# Shaping a nanobody against an Enterobacter DUF3828 protein

Target, a DUF3828 domain-containing protein from the Enterobacter cloacae complex: MAPLPKYVSADTIARIGAIQEIPEQELIESDYFTYTQDYAREWIPALRVENARPFLNGEVVQVMEGAGGGRSIHLEVFLRREDDAWKIYRVRDLTNNQEHPIFNAGAIAQAKVAAESGL

Starting nanobody: QVQLVESGGGLAKPGGSLRLSCVATGTIINILFRGWYRQAPGKDRELVAEIKSNGGLNYADSVKGRFTISRDDAKNAVYLQMSDLKSEDTAVYYCNILRLFITAVVLGLLDYWGQGTRVTVSS

This is the structural model for those sequences.
């Protein structure tokens, strides 16, 4: 985790961390960035950058990653400049049409309420 | 491990031309952006030109119509053709490549920077 602040937005790091502090939360149940639960070395060679296009004041990059068993996951990786460096601030899973809801205040509030009920 | 080596800088007169080259010492995969930056004495480094992964080009307003960025993937090279040079183009020019990588199921970014090549434009 040491270089994570170097290439990930501080806001995103903080949002992920805040959700992970919620007991038994079900908002992030795989790796936030890769949408995978396990790691395999063959995924590194299968990573491919496909397209980039402007989005807001940054860029959105389409990325294909290998996921084992001949499967691929297509991601949208959102980049913006922070302190004169490019940072990843959001990742969406296009293959399964899903997104970890780190920007969804309602979902986060509901998870906190559920955790308080289990106290 | 992989290094970027710039060349082609030097002294030019106003209105003149220079061609900068940047060659990587090895293959860099999954490149998001290729670009040239410059830093004049006492100023912050600024983007001059970049090539995006889809081939789209972006130029600073101050160099549009005068500078052209290009690449040669077979040579692992990025170029900057500078024409109609002006004194305000005097700076150290740096090549930059940004790539995407994955480690332990985490996506990340890695910058490569060259050592810089000096361009001086003076009458």
């Amino acid at each position: 985790m040491a270089p994570l602040p170097k290439y990930v937005s501080a806001d995103t790091i903080a949002r992920i961390g805040a959700i992970q502090e919620i007991p038994e939360q079900e908002l992030i149940e795989s790796d936030y960035f890769t949408y995978t639960q396990d790691y395999a070395r063959e995924w590194i060679p299968a990573l491919r950058v496909e397209n980039a296009r402007p989005f807001l004041n940054g860029e959105v990059v389409q990325v294909m990653e290998g996921a084992g068993g001949g499967r691929s996951i297509h991601l949208e990786v959102f980049l913006r400049r922070e302190d004169d460096a490019w940072k990843i601030y959001r990742v969406r899973d296009l293959t399964n049409n899903q997104e970890h809801p780190i920007f969804n205040a309602g979902a986060i509030a509901q998870a906190k309420v559920a955790a308080e009920s289990g106290l | 491990q992989v290094q970027l080596v710039e060349s082609g800088g030097g002294l030019a007169k106003p209105g003149g031309s220079l061609r900068l080259s940047c060659v990587a010492t090895g293959t860099i995969i999954n490149i998001l952006f290729r670009g040239w930056y410059r830093q004049a004495p006492g100023k912050d480094r600024e983007l001059v030109a970049e090539i995006k992964s889809n081939g789209g080009l972006n130029y600073a307003d101050s160099v549009k119509g005068r500078f052209t960025i290009s690449r040669d993937d077979a040579k692992n090279a990025v170029y900057l053709q500078m024409s109609d040079l002006k004194s305000e183009d005097t700076a150290v020019y740096y090549c930059n490549i940004l790539r995407l990588f994955i480690t332990a199921v985490v996506l990340g970014l890695l910058d490569y920077w060259g050592q810089g090549t000096r361009v001086t434009v003076s009458s």

The site is largely hydrophobic. The binder's CDR1 lies against target Val49, Val61, Leu79 and Trp86, while CDR2 meets Ala52 and Glu59. CDR3 spreads nonpolar side chains over target residues including Tyr7, Phe33, Ile44 and Leu47.

All structures and binding effects described here are computed, not measured. Numbering runs sequentially along each chain rather than following an antibody scheme. Each round is compared with the working design, the best one so far.

## CDR3 and the target's strands

Round 1. What does Ile102Val + Val106Ile do?

Result: Predicted binding is about the same, and the starting design stays. The shorter Val102 keeps target Ile44 and Leu47 but loses Thr34, while Ile106 meets the same target residues as before, Leu4 and Phe33.

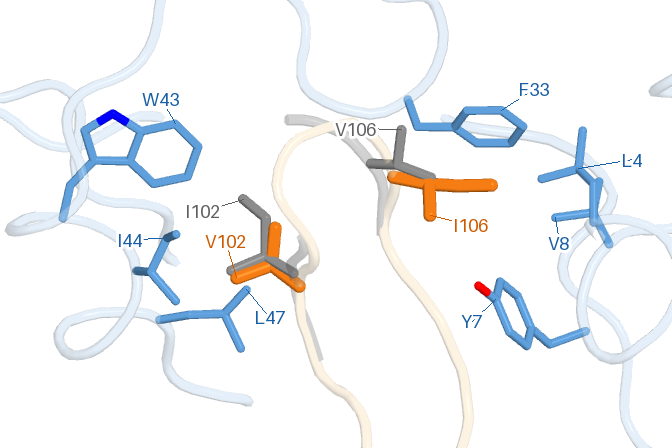
Ile102Val + Val106Ile near target Leu4, Phe33, Ile44 and Leu47, with old side chains gray, new ones orange and target residues blue. Here and below, any dashes link polar atoms that lie close in one sampled model; the text counts only contacts that most of the models share.

Round 2. How does Leu100Tyr + Leu109Gly fare?

Result: The variant is far less likely to bind, by the model, and has no reliable pose. In the working design, Leu100 touches target Leu47, Val49 and Val63, and Leu109 spans Tyr7, Leu79 and Trp86 through Ile88. Tyrosine may crowd the first patch, and glycine may leave the second uncovered.

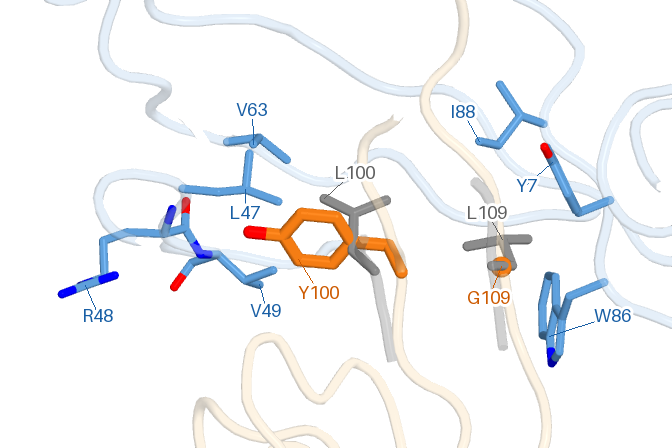
Leu100Tyr + Leu109Gly laid onto the earlier pose, near target Val49, Val63 and Trp86.

Round 3. What follows from Phe33Trp + Ser53Ile + Ala104Pro?

Result: These changes are predicted to stabilize the complex, and all are kept. Trp33 offers a larger ring to the same target residues, Glu59, Leu79 and Trp86. Ile53 trades a hydrogen bond to the target's Ala52 backbone for packing against Val49 and Asn51, and Pro104 rests on target Tyr39, which alanine only grazes. Added packing may outweigh lost hydrogen bonds, including one from binder Tyr37 to target Arg81.

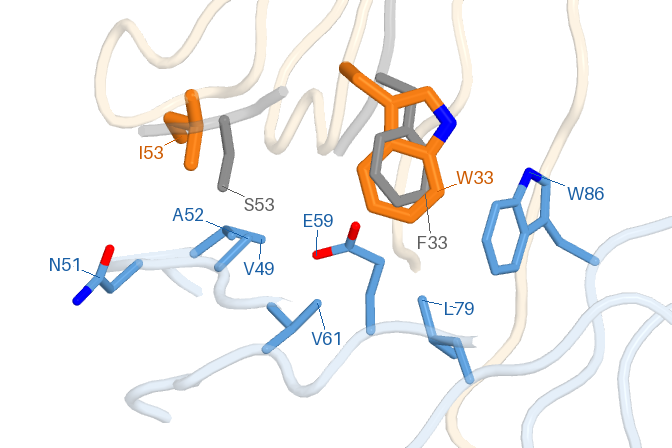
Phe33Trp + Ser53Ile near target Val49, Asn51, Leu79 and Trp86.

Round 4. What about Asn30Val + Ile53Leu + Ile102Leu?

Result: By the model, binding becomes far less likely, with no dependable pose. Valine cannot make Asn30's side-chain hydrogen bonds to the target backbone at Leu47 and Val49. That may be the cost, though the leucines could also fit poorly.

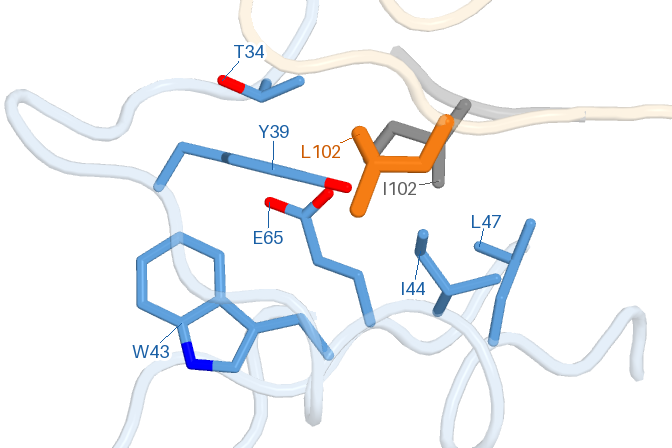
Ile102Leu near target Thr34, Ile44 and Leu47.

Round 5. What happens with Asn30Ser + Thr103Lys?

Result: The pair is predicted to destabilize the complex. Ser30 keeps the hydrogen bond to target Leu47 but loses the one to Val49, along with packing against both. Lys103 only brushes target Tyr7, probably too little to compensate.

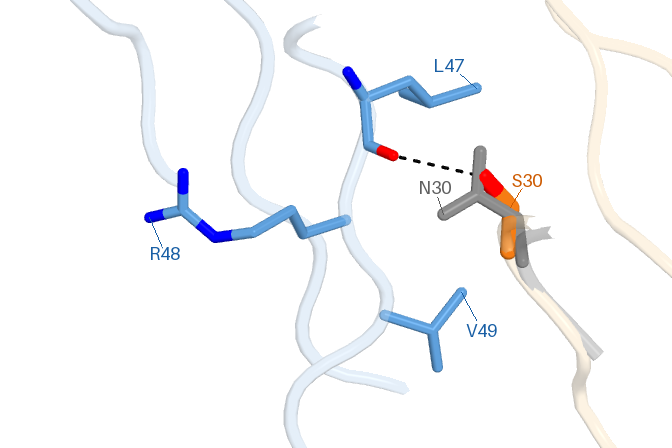
Asn30Ser beside target Leu47, Arg48 and Val49.

## Around target Glu59, Phe33 and the N-terminus

Round 6. How does Lys52Leu + Leu107Met affect the complex?

Result: The design is more likely to bind, by the model, and both changes carry forward. Met107 extends leucine's contact with target Val77 to Phe33 and Ile88. Leu52 gives up the salt bridge to target Glu59, so the wider hydrophobic contact plausibly offsets that loss.

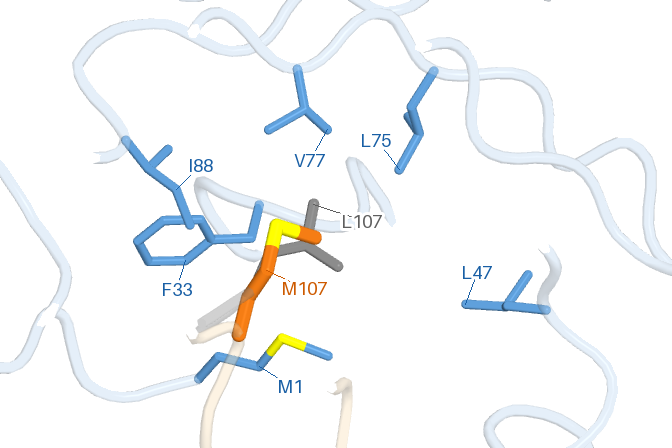
Leu107Met among target Phe33, Val77 and Ile88.

Round 7. What does Leu52Glu + Pro104Lys do?

Result: Strong destabilization is predicted, and the binder cannot be placed reliably. Leu52 has no steady contact to lose, but glutamate there may repel target Glu59. Lys104 replaces a rigid proline resting on target Ile44 and could bring positive charge near Arg41.

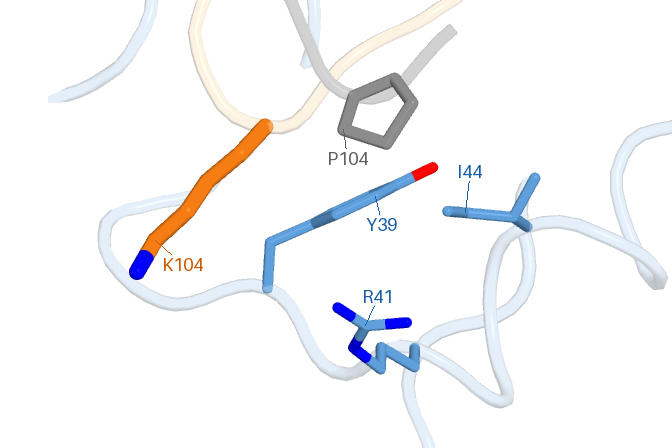
Pro104Lys near target Tyr39, Arg41 and Ile44.

Round 8. How does Leu32Arg + Ile53Leu + Phe101Tyr fare?

Result: The model makes this variant less likely to bind. Arg32 loses target Val49 and Val61, Tyr101 loses Tyr7, and residue 53 moves from target Ala52 to Glu59 and Val61. Binder Asn30 also loses its bond to Val49, and new packing by binder Ile31 apparently cannot compensate.

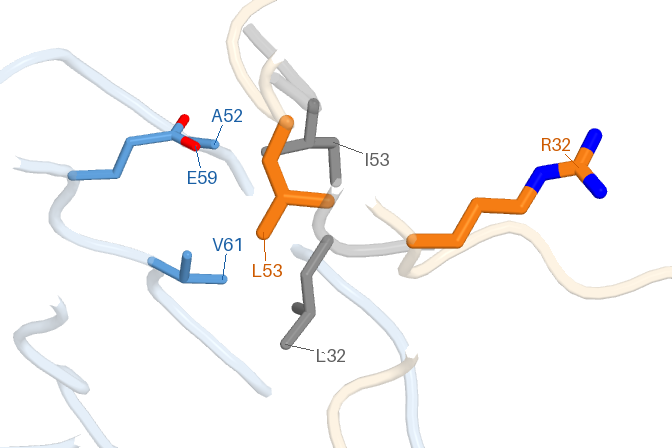
Ile53Leu + Leu32Arg near target Ala52, Glu59 and Val61, with the old binder laid onto the new pose.

Round 9. What comes of Val105Asp + Met107Leu?

Result: Predicted to stabilize the complex, both changes enter the working design. Where valine only skims the target's N-terminus, Asp105 hydrogen-bonds to Ala2. The bond joins two backbones, so the side chain's role may be indirect. Leu107 keeps target Phe33 and Ile88 but loses Val77, while binder Leu100 gains target Val63 and Ile102 gains Tyr39.

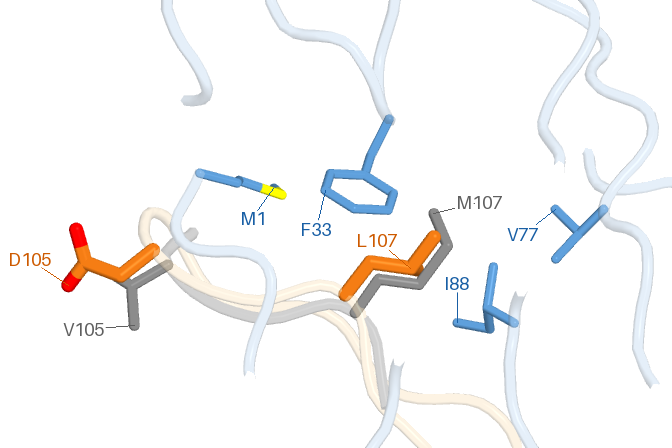
Met107Leu + Val105Asp near target Met1, Phe33 and Ile88.

## The surface around target Val49 and Trp86

Round 10. What is the effect of Leu98Tyr + Leu100Phe?

Result: The pair is predicted to destabilize the complex greatly. Tyr98 adds a hydrogen bond to the target's Trp86 backbone, and Phe100 reaches beyond Val49 and Val63 to Leu47, Val61 and Val77. However, the pose shifts, and binder Ile53, Ile102 and Pro104 lose target Val49, Met1 and Arg41, respectively. The rings may fit only by displacing the binder.

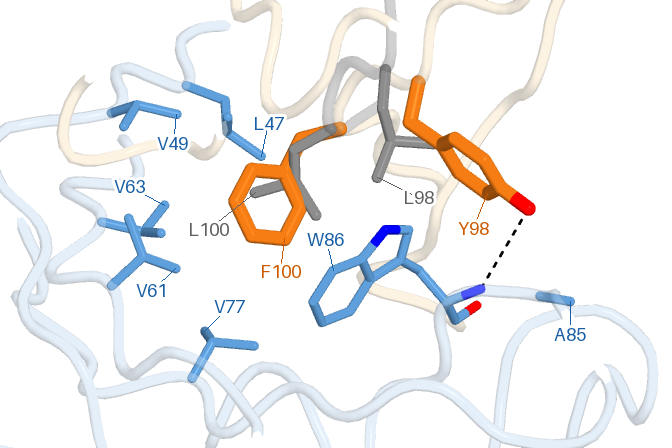
Leu100Phe + Leu98Tyr near target Val49, Val63 and Trp86.

Round 11. What about Ile53Phe + Leu100His + Ile102Phe?

Result: Binding is far less likely, by the model, and no trustworthy pose emerges. Rings replace aliphatic side chains that contact target Val49, Val63 and Ile44, among others. Their shape, or histidine's polarity, may suit these surfaces poorly.

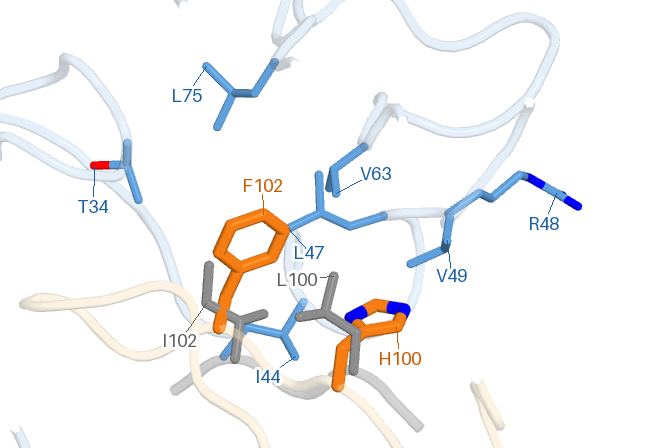
Ile102Phe + Leu100His near target Ile44, Leu47 and Val63.

Round 12. How does Leu32Trp + Phe101Tyr turn out?

Result: The prediction is a much less stable complex. Trp32 leaves target Val49 and reaches Glu59, Leu79 and Trp86, where it may compete with binder Trp33. Residue 101 exchanges target Tyr7 for Met1.

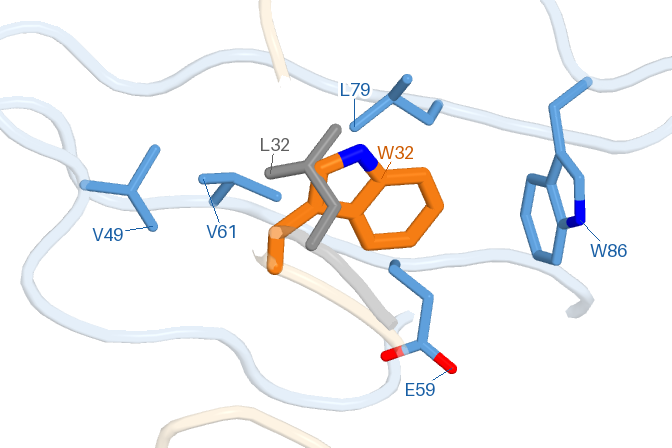
Leu32Trp near target Val49, Val61 and Trp86.

Round 13. What does Asn30Trp + Asn54Ile do?

Result: This variant is far less likely to bind, by the model, and its pose is uncertain. Binder Asn54 hardly contacts target Ala52, so the likelier cause is bulky tryptophan displacing Asn30's hydrogen bonds to the target backbone.

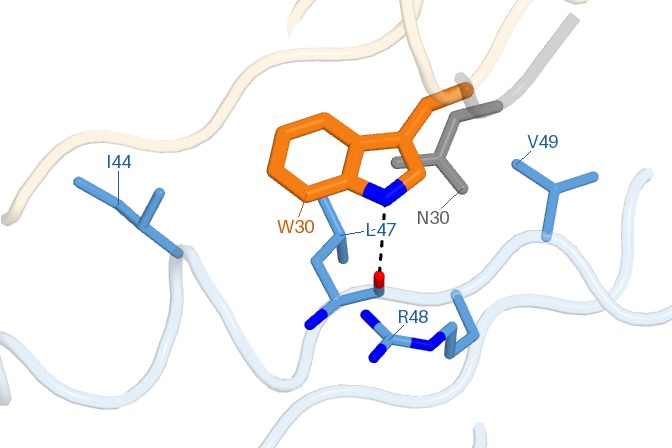
Asn30Trp beside target Leu47, Arg48 and Val49.

Round 14. What follows from Leu98Phe + Pro104Val?

Result: Together they are predicted to destabilize the complex severely. Phe98 loses leucine's contact with target Trp86, and residue 104 moves from target Arg41 to Tyr39. Binder Asp105 loses its backbone bond to Ala2, perhaps because proline helps shape the loop.

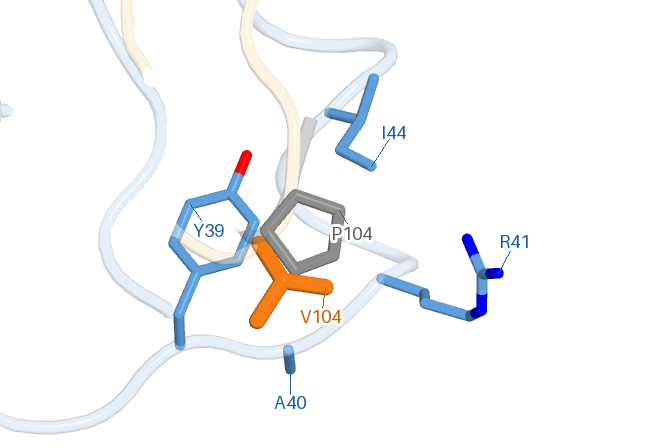
Pro104Val near target Tyr39 and Arg41.

## The CDR2 edge and CDR3 contacts

Round 15. How does Leu52Arg + Leu57Lys fare?

Result: By the model, binding is more likely, and both changes are kept. Where leucine only grazes target Glu59, Arg52 forms a salt bridge and also lies against target Ala52 and Pro54. Residue 57 has no steady contact before or after, so arginine is the likelier contributor, though it is not tested alone.

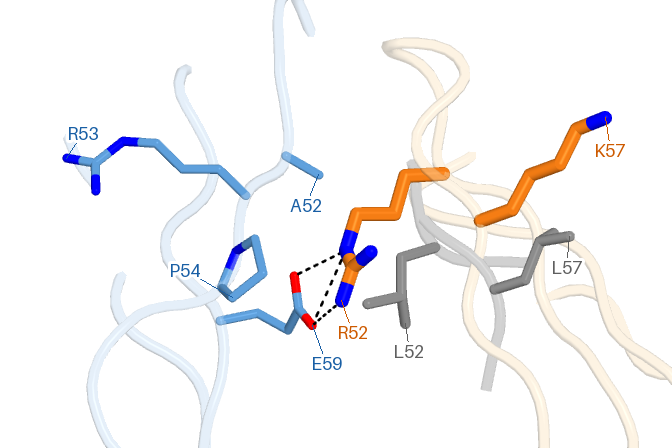
Leu52Arg + Leu57Lys with target Ala52, Pro54 and Glu59.

Round 16. What happens with Trp33Phe + Ile102Val?

Result: These changes are predicted to destabilize the complex. Binder residue 33 loses target Leu79, residue 102 loses Met1 and Tyr39, and binder Asn54 loses a hydrogen bond to Asn51. Val102 is tolerated in round 1, which hints that the smaller ring matters more, although the surrounding design differs.

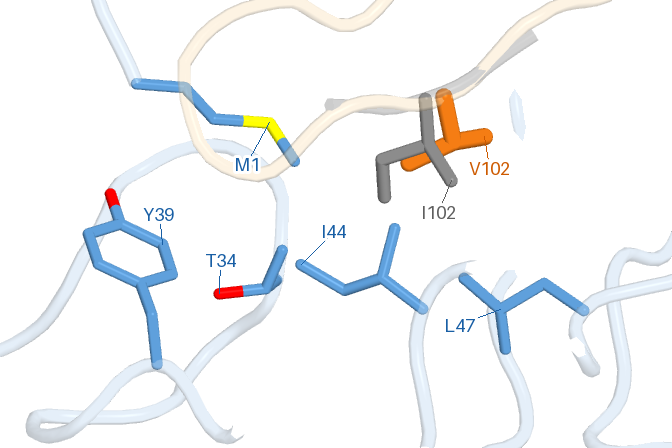
Ile102Val near target Met1, Tyr39, Ile44 and Leu47.

Round 17. What comes of Leu98Ile + Leu107Trp?

Result: The model finds binding far less likely and gives no reliable pose. Isoleucine's branching may disturb Leu98's fit against target Trp86, and tryptophan may be too large for Leu107's place against target Phe33 and Ile88.

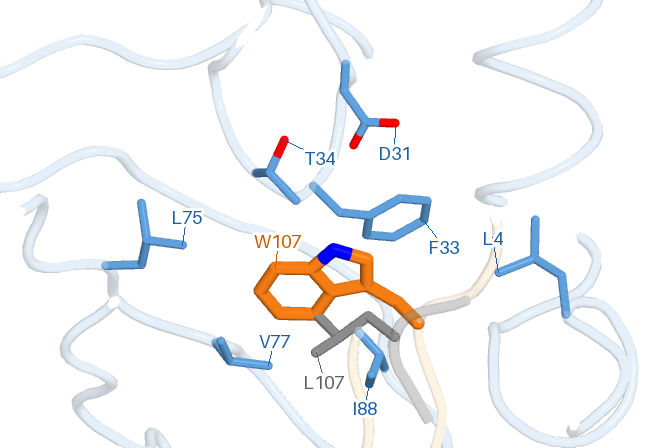
Leu107Trp near target Phe33, Val77 and Ile88.

## What this target wants from a binder

The best design is the one from round 15: QVQLVESGGGLAKPGGSLRLSCVATGTIINILWRGWYRQAPGKDRELVAEIRINGGKNYADSVKGRFTISRDDAKNAVYLQMSDLKSEDTAVYYCNILRLFITPDVLGLLDYWGQGTRVTVSS

It carries Phe33Trp + Lys52Arg + Ser53Ile + Leu57Lys + Ala104Pro + Val105Asp, with position 107 back at leucine. By the model, it is far more likely to bind than the start, and its interface is predicted with confidence.

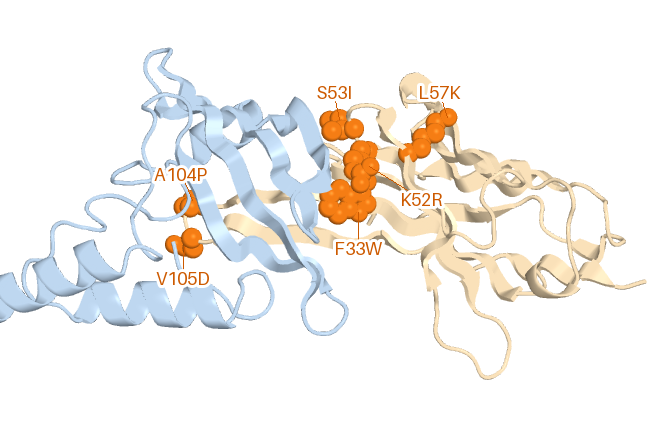
The final complex, with the target pale blue, the binder pale orange and side chains that differ from the start as orange spheres.

Because every round combines changes, preferences at single positions are inferences. In CDR1, the predictions favor Asn30 for hydrogen bonds to the target backbone, Leu32 against target Val49 and Val61, and the broad ring of Trp33 over Leu79 and Trp86. In CDR2, they favor the long, positive Arg52 beside target Glu59 and the branched, nonpolar Ile53 against Val49.

In CDR3, they favor medium-sized aliphatic side chains on the target's hydrophobic surface: leucine at 98, 100, 107 and 109, and isoleucine at 102. Phe101 covers target Tyr7, while Pro104 and Asp105 accompany a backbone bond to the target's N-terminus.

The predictions disfavor designs that replace Asn30, put an acid at 52 or arginine or tryptophan at 32, add a hydroxyl to Phe101, or strip the side chain from 109. Every variant with an aromatic ring at 98, 100, 102 or 107 is predicted to bind far worse, suggesting that this surface rewards matching shape more than added bulk.